Substitution by substitution: an antibody Fv against a YseE family protein

The target is a YseE family type III secretion system protein from Candidatus Regiella insecticola: MQRITELENCIKYDHEQTQAKLDELAEALIQLKKMTSIPEKPEIQKQFLQLTEAVLSAQKIIETLACRYQKKGGY

The starting antibody Fv, numbered sequentially along each chain, is: VH: QVQLVQSGAEVKKPGSSVKVSCKASGYNITDHALNWVRQAPGQGLEWMGRIFSKYGTIDYNGKFKGRVTITADKSTSTAYMELSSLRSEDTAVYYCARLFSYYSKEGYWGQGTLVTVSS VL: DIVMTQTPLSLPVTPGEPASISCRSSKSLDDIFNPNSLYWYLQKPGQSPQLLIYQVSNRASGVPDRFSGSGSGTDFTLKISRVEAEDVGVYYCAQYLVVPWTFGGGTKVEIK

A model of the two together, with the target as the first chain:
Amino acid sequence: MQRITELENCIKYDHEQTQAKLDELAEALIQLKKMTSIPEKPEIQKQFLQLTEAVLSAQKIIETLACRYQKKGGY
Amino acid sequence: QVQLVQSGAEVKKPGSSVKVSCKASGYNITDHALNWVRQAPGQGLEWMGRIFSKYGTIDYNGKFKGRVTITADKSTSTAYMELSSLRSEDTAVYYCARLFSYYSKEGYWGQGTLVTVSS
Amino acid sequence: DIVMTQTPLSLPVTPGEPASISCRSSKSLDDIFNPNSLYWYLQKPGQSPQLLIYQVSNRASGVPDRFSGSGSGTDFTLKISRVEAEDVGVYYCAQYLVVPWTFGGGTKVEIK
Repeated sequence: MQRITELENCIKYDHEQTQAKLDELAEALIQLKKMTSIPEKPEIQKQFLQLTEAVLSAQKIIETLACRYQKKGGY
Repeated sequence: QVQLVQSGAEVKKPGSSVKVSCKASGYNITDHALNWVRQAPGQGLEWMGRIFSKYGTIDYNGKFKGRVTITADKSTSTAYMELSSLRSEDTAVYYCARLFSYYSKEGYWGQGTLVTVSS
Repeated sequence: DIVMTQTPLSLPVTPGEPASISCRSSKSLDDIFNPNSLYWYLQKPGQSPQLLIYQVSNRASGVPDRFSGSGSGTDFTLKISRVEAEDVGVYYCAQYLVVPWTFGGGTKVEIK
């Protein structure tokens, strides 16, 4: 018997929480965009850009899974 | 059912303040960004600011030079926008909105609140 | 601040004819990490705005497929393949890449 991850269970069964998590990731992107627009040391700037990439990837994964489990077509 | 219901129209004198309320239903107001957008008569849309109260993040349009205060009250599921030092140019319809919902692919807007500033 | 410029300001159309609305941003909206921060809204007479297109080209829930969005960089277009009477109103583009959020000046679509 295979176990479903906590994230997959949330996406399948808790639509309100899934929406809340997507909006949390969207808020993180807004804050990261502000930080990458401020002059910083190159090492710190690189870390903010890497975090931005990670947040975008997480958002895309959640959107893709939500679309599949809700049987909504994406564009 | 996401719904945003705003307080009624107001008539104000120059130099006073106005506080518009936006009652949210069908979701937890702290889990989503709520924006305020105004529209002067016959004019376009102007973004005033936003709040994501779960993390205490608030952004304002600098055009208003600190005249705008945006708050939210989780216990009443209500957000507020207060505009101080009112001028005749502040006459507008004021909207609260969730501009884009990533899950539902929808936008949600209040019905608007007309604020008239006249002497 | 990113200025959003819409053309035309007024667009009279005959029902059944296509319509096209241009939105130009003062800075590129091509961001490596958030490349699609351009949105379209319709405000029908006497109503609040409603979302039509999200992230350049995707129709919002319940929006008919006669609406399509396209573009990149600084140049974006909303097309209505066959205008219907219910499509009258003011169309706004918006950018959500850089705070403050900014809207275009609007394009009033009306029936001739």

The site is helical. At the start, the heavy chain faces the target's acidic D23, E24, E27 and E63, while the light chain meets target K33 and the hydrophobic I30, L49 and L56. All structures and binding changes here are computed predictions, not laboratory observations. Each step modifies the working design, the best one so far, and its substitutions carry forward only where stated.

What do heavy-chain D31→N/T57→S do?

Prediction: The variant ranks higher and becomes the working design. Position 31 still rests on target A20, and position 57 still hydrogen-bonds to target E27. Heavy-chain Y27 gains contact with target E16. Removing a negative charge near an acidic surface may help, though neither substitution is tested alone.

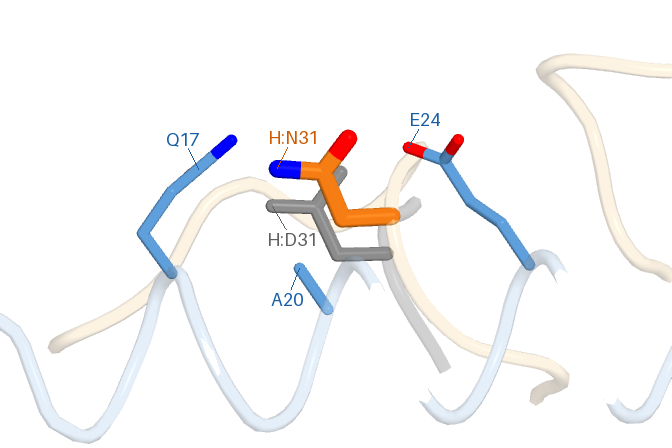
Heavy-chain D31→N near target Q17, A20 and E24, with the old side chain gray, the new one orange and target residues blue. Each close-up shows one of several predicted models, with close polar atoms joined by dashes; the text counts only contacts that most of the models share.

How do heavy-chain R50→S/Y55→H/Y103→R fare?

Prediction: They rank far lower. The original residues supply, respectively, a salt bridge to target E27, a hydrogen bond to target E24 and packing against target E63. The variant cannot be placed reliably, so its contacts are unknown.

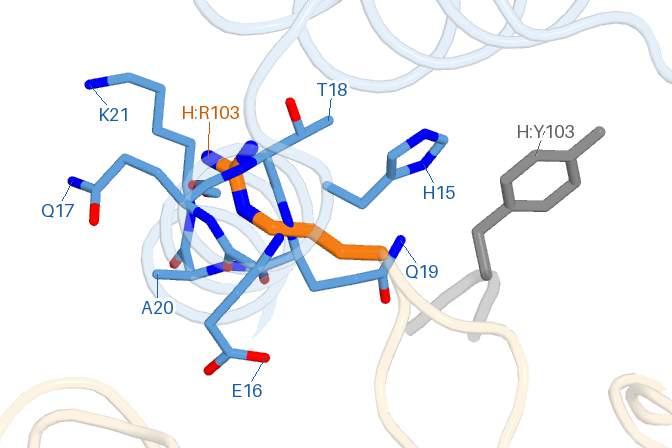
Heavy-chain Y103→R, laid onto the earlier pose, near target H15, E16 and Q19.

What follows from heavy-chain R50→K/F100→L with light-chain D31→V?

Prediction: The set is predicted to destabilize the complex greatly. Beforehand, heavy-chain R50 pairs with target E27, heavy-chain F100 lies against target A26, and light-chain D31 pairs with target K33. Valine cannot form a salt bridge, but with no trustworthy structure the cause stays open.

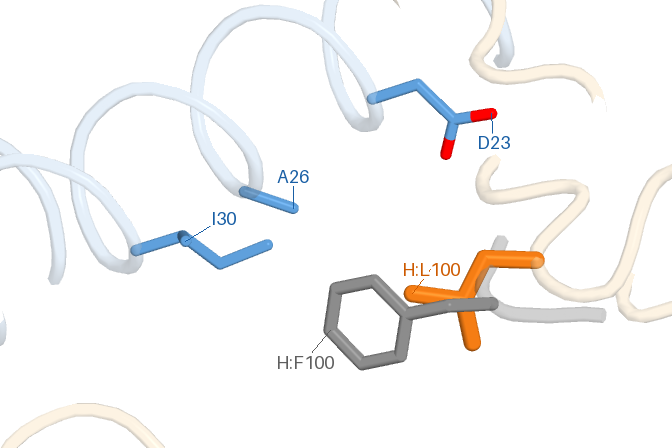
Heavy-chain F100→L, laid onto the earlier pose, near target D23, A26 and I30.

Where do heavy-chain N31→V/R50→Y/Y55→N place the design?

Prediction: It ranks much lower. Valine keeps the contact with target A20, but tyrosine trades the salt bridge to target E27 for a hydrogen bond and packing. Asparagine loses target E24 and only grazes E27. Thinner coverage of these glutamates may contribute, although no single substitution can be blamed.

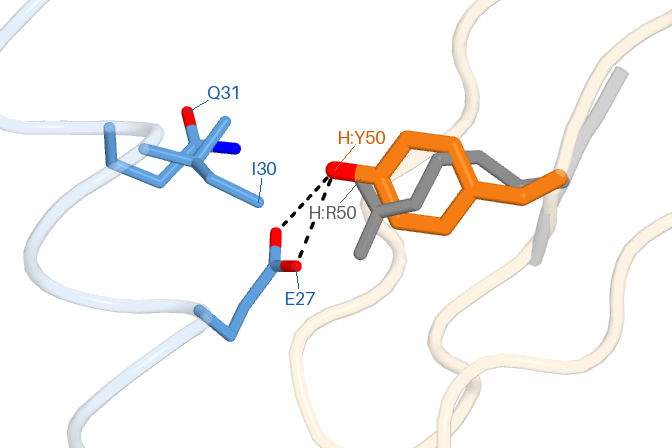
Heavy-chain R50→Y beside target E27, I30 and Q31.

What about heavy-chain Y55→F/Y102→T with light-chain V99→F?

Prediction: These are predicted to stabilize the complex, and all are kept. Light-chain F99 reaches target I30 and K34, where valine made no lasting contact. Heavy-chain F55 gives up a hydrogen bond but still covers target E24 and E27. Heavy-chain T102 only brushes target Q59, which its neighbor Y103 now contacts. The added hydrophobic packing plausibly outweighs the losses.

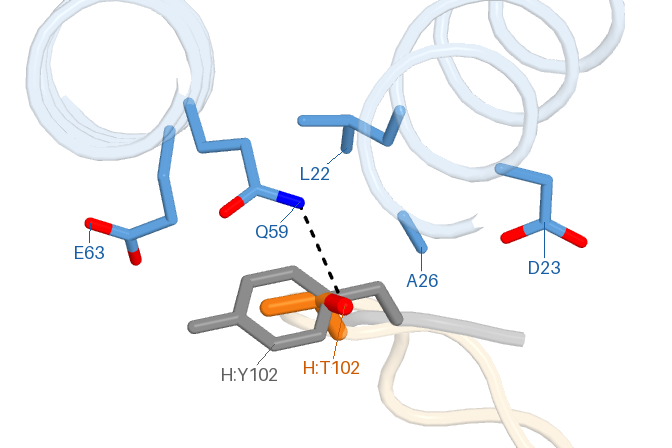
Heavy-chain Y102→T among target L22, A26 and Q59.

How does the design respond to heavy-chain F52→V/S101→T/Y103→T?

Prediction: It ranks lower. Target D23 loses both the packing from position 52 and the hydrogen bond from position 101. Position 103 lets go of target Q59, and heavy-chain S57 no longer bonds to target E27. The small branched side chains seem to cover this surface less well.

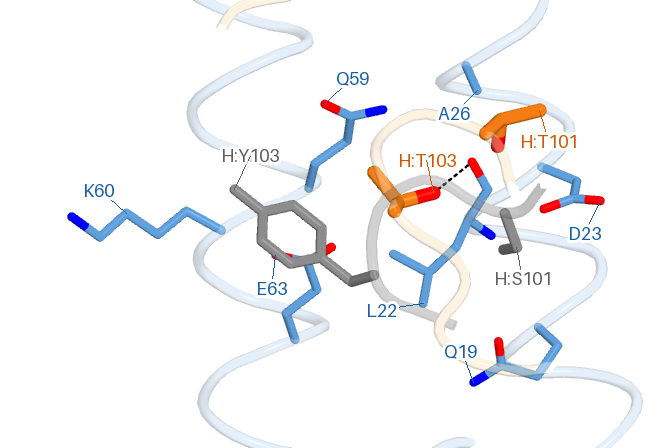
Heavy-chain S101→T/Y103→T with target L22, D23, Q59 and E63.

What comes of heavy-chain S104→D with light-chain I32→S/F99→Y?

Prediction: The combination is predicted to destabilize the complex. Light-chain Y99 holds target I30 but not K34, and light-chain S32 loses a faint touch on target L56. Heavy-chain D104 bonds to target Q19 through backbone. Nearby, heavy-chain S101 switches from target D23 to Q19, and heavy-chain Y103 leaves target Q59 and E63, so a rearranged loop may be part of the cost.

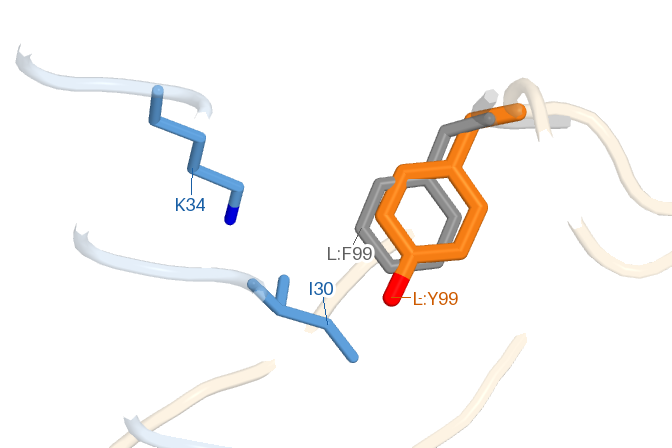
Light-chain F99→Y beside target I30 and K34.

What is the effect of heavy-chain S101→R/K105→H with light-chain F99→M?

Prediction: The rank is about the same. Heavy-chain R101 exchanges a hydrogen bond to target D23 for packing on I30, while position 105 still only skims target Q70. Light-chain M99 retains target I30 without K34. Gains and losses may cancel.

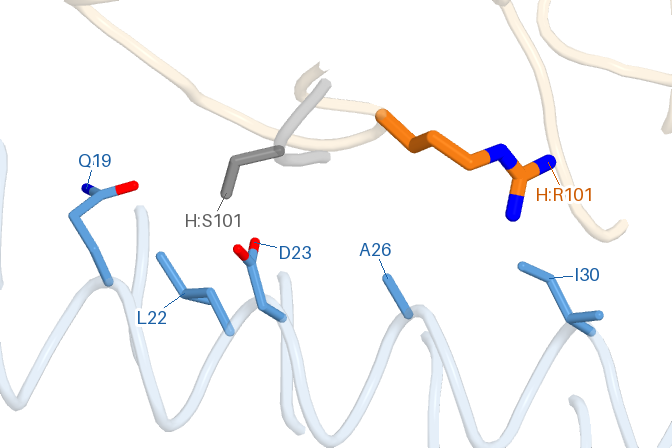
Heavy-chain S101→R near target D23, A26 and I30.

And heavy-chain K105→R with light-chain S37→G?

Prediction: Little changes in rank. Arginine gains a salt bridge to target E63 and a hydrogen bond to Q70, perhaps offset by heavy-chain S104 losing its bond to target Q19. Light-chain position 37 has no stable contact either way.

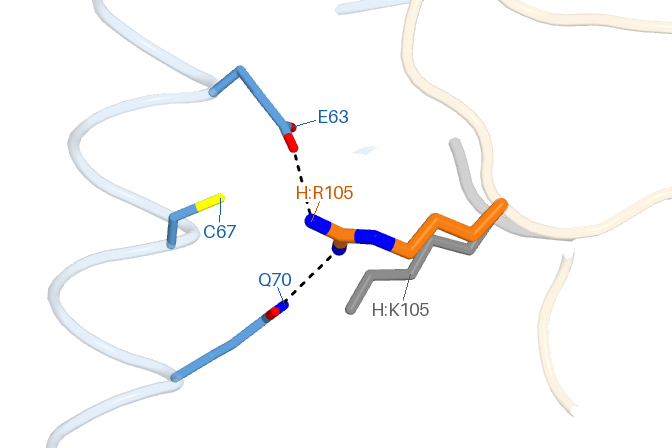
Heavy-chain K105→R with target E63, C67 and Q70.

How do light-chain D30→S/V56→I/V98→D compare?

Prediction: They rank higher and join the working design. Light-chain D98 forms a salt bridge with target K33, which valine hardly reached. Positions 30 and 56 make no persistent contact before or after, so the new charge pair is the likeliest explanation, even as light-chain F33 loses target L49.

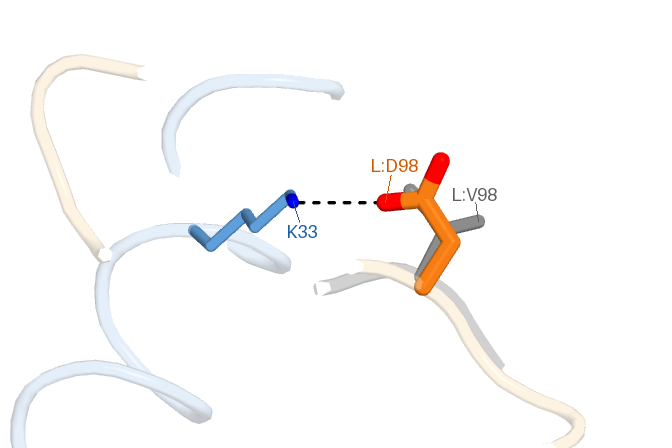
Light-chain V98→D beside target K33.

What happens with heavy-chain F100→Y and light-chain D31→E/F99→E?

Prediction: This variant ranks lower. Heavy-chain Y100 loses target A26 and I30, and light-chain E99 scarcely reaches I30. Light-chain E31 preserves the salt bridge to target K33, but light-chain F33 slips off target L32 and K33. Reduced hydrophobic packing is a reasonable suspect, although light-chain W101 picks up target I30.

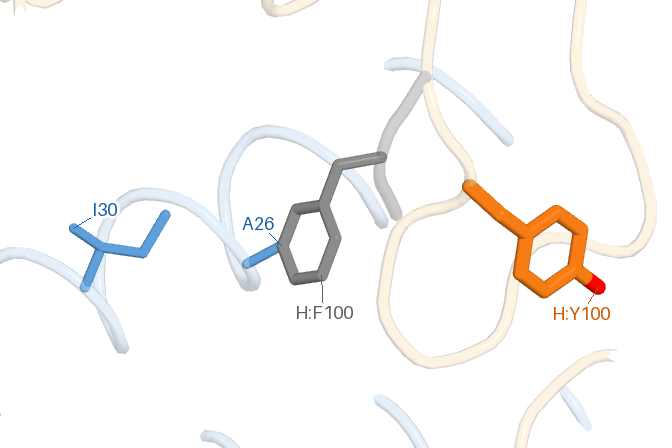
Heavy-chain F100→Y near target A26 and I30.

What do heavy-chain N28→T/S104→I/K105→R bring?

Prediction: The design stays roughly level. Position 28 remains off the target, and position 104 stays marginal at target Q19. In the current working design, heavy-chain K105 already engages target E63 and Q70, and arginine keeps only the Q70 bond.

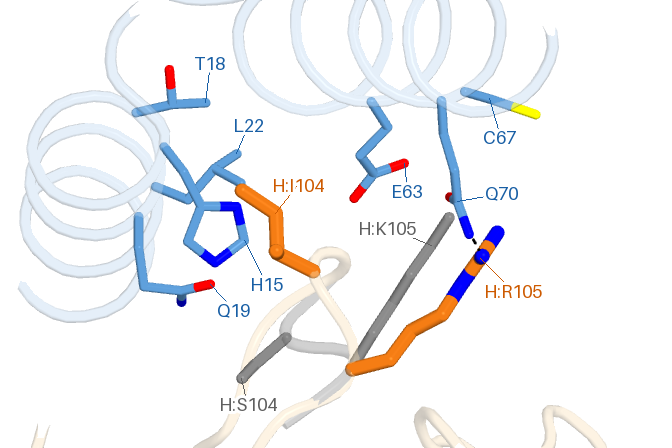
Heavy-chain S104→I/K105→R with target Q19, E63 and Q70.

Where do heavy-chain R50→I/F52→Y/F55→L land?

Prediction: They rank about even with the working design. Positions 50 and 55 lose their contacts, including the salt bridge to target E27. However, heavy-chain Y52 lies against target E27 and I30, and heavy-chain S53 gains hydrogen bonds to E27, which may compensate. In this combination, heavy-chain R50 is dispensable.

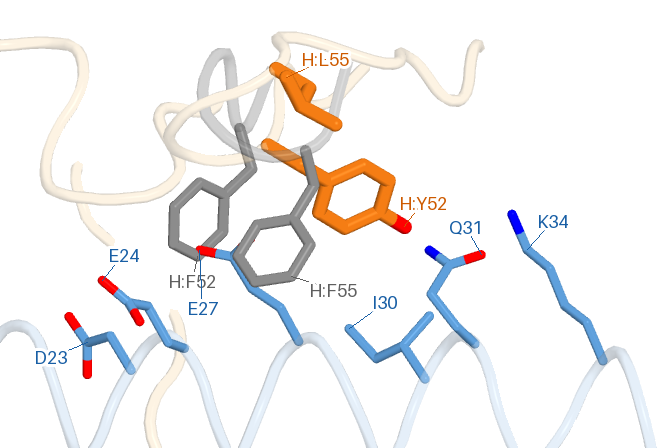
Heavy-chain F52→Y/F55→L among target E24, E27 and I30.

What results from heavy-chain F100→Y/K105→E with light-chain I32→L?

Prediction: There is no clear shift in rank. Heavy-chain E105 loses target E63 and Q70, heavy-chain Y100 keeps only target A26, and light-chain L32 settles against target T52. Tolerance of tyrosine here suggests that the light-chain substitutions contributed to the earlier drop involving heavy-chain F100→Y.

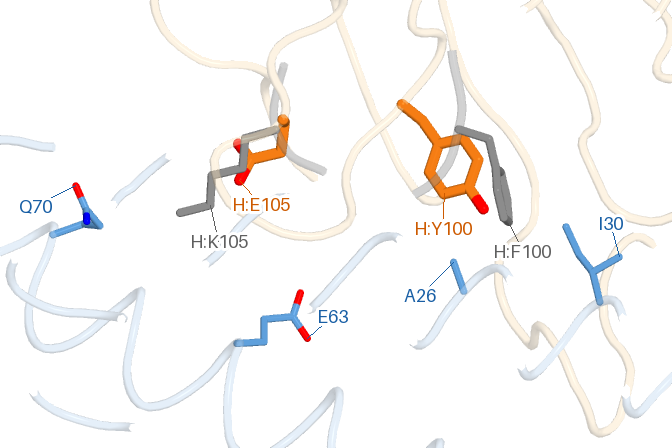
Heavy-chain F100→Y/K105→E with target A26, I30, E63 and Q70.

How about heavy-chain F55→E with light-chain F33→W/L97→V?

Prediction: Predicted stability is essentially unchanged. Heavy-chain E55 replaces packing with a negative charge close to target E24 and E27. Light-chain W33 keeps the old ring's contacts and adds a hydrogen bond to target T52, possibly balancing that repulsion. Light-chain position 97 retains its backbone bond to target K33.

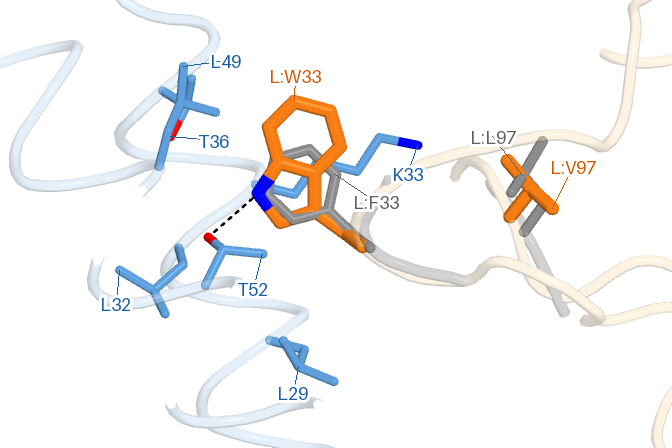
Light-chain F33→W/L97→V near target L32, K33, T36 and T52.

What do heavy-chain F52→Y/F100→I with light-chain I32→T yield?

Prediction: The rank hardly moves. Heavy-chain Y52 still covers target D23 and E27, and now hydrogen-bonds to the backbone of E24. Heavy-chain I100 loses target A26 and I30, while light-chain position 32 stays peripheral. The contacts do not settle why the lost packing costs so little.

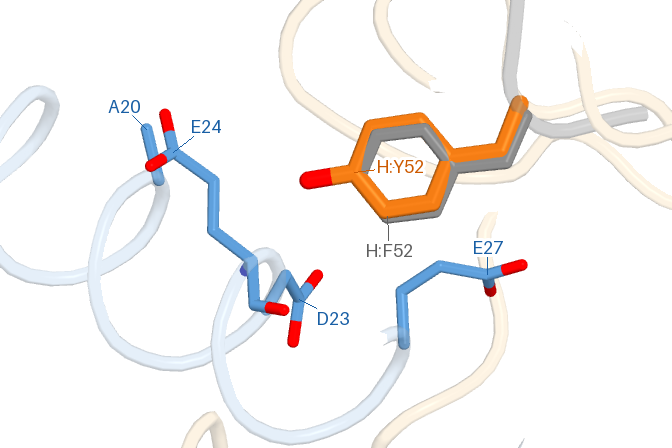
Heavy-chain F52→Y beside target D23, E24 and E27.

The best design overall carries heavy-chain D31→N/Y55→F/T57→S/Y102→T and light-chain D30→S/V56→I/V98→D/V99→F. It ranks far higher than the start, with moderate confidence in its predicted interface: VH: QVQLVQSGAEVKKPGSSVKVSCKASGYNITNHALNWVRQAPGQGLEWMGRIFSKFGSIDYNGKFKGRVTITADKSTSTAYMELSSLRSEDTAVYYCARLFSTYSKEGYWGQGTLVTVSS VL: DIVMTQTPLSLPVTPGEPASISCRSSKSLSDIFNPNSLYWYLQKPGQSPQLLIYQISNRASGVPDRFSGSGSGTDFTLKISRVEAEDVGVYYCAQYLDFPWTFGGGTKVEIK

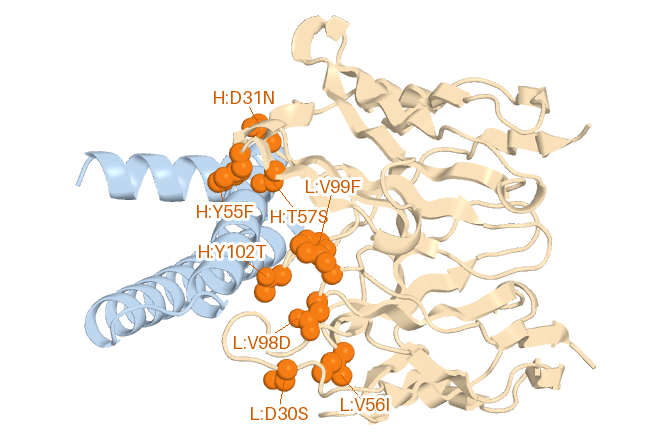
The whole final complex, with the target pale blue, the binder pale orange and side chains that differ from the start as orange spheres.

For this target, the predictions favor a light chain with acidic residues at 31 and 98 around target K33, an aromatic ring at 33 against target L32 and T52, and a hydrophobic residue such as phenylalanine at 99 over target I30. In the heavy chain, they favor rings at 52 and 103, with H32 and S101 hydrogen-bonding to target D23 and a neutral residue at 31. Target E27 appears to want polar partners, whether heavy-chain R50 and S57 or, in another arrangement, S53. Heavy-chain positions 55, 100 and 105 accept varied side chains in some combinations.

The predictions disfavor shrinking heavy-chain 52 and 103 together, stripping contacts from target E24 and E27 without replacement, and making light-chain 99 more polar. Because every substitution comes in a group, these preferences remain inferences.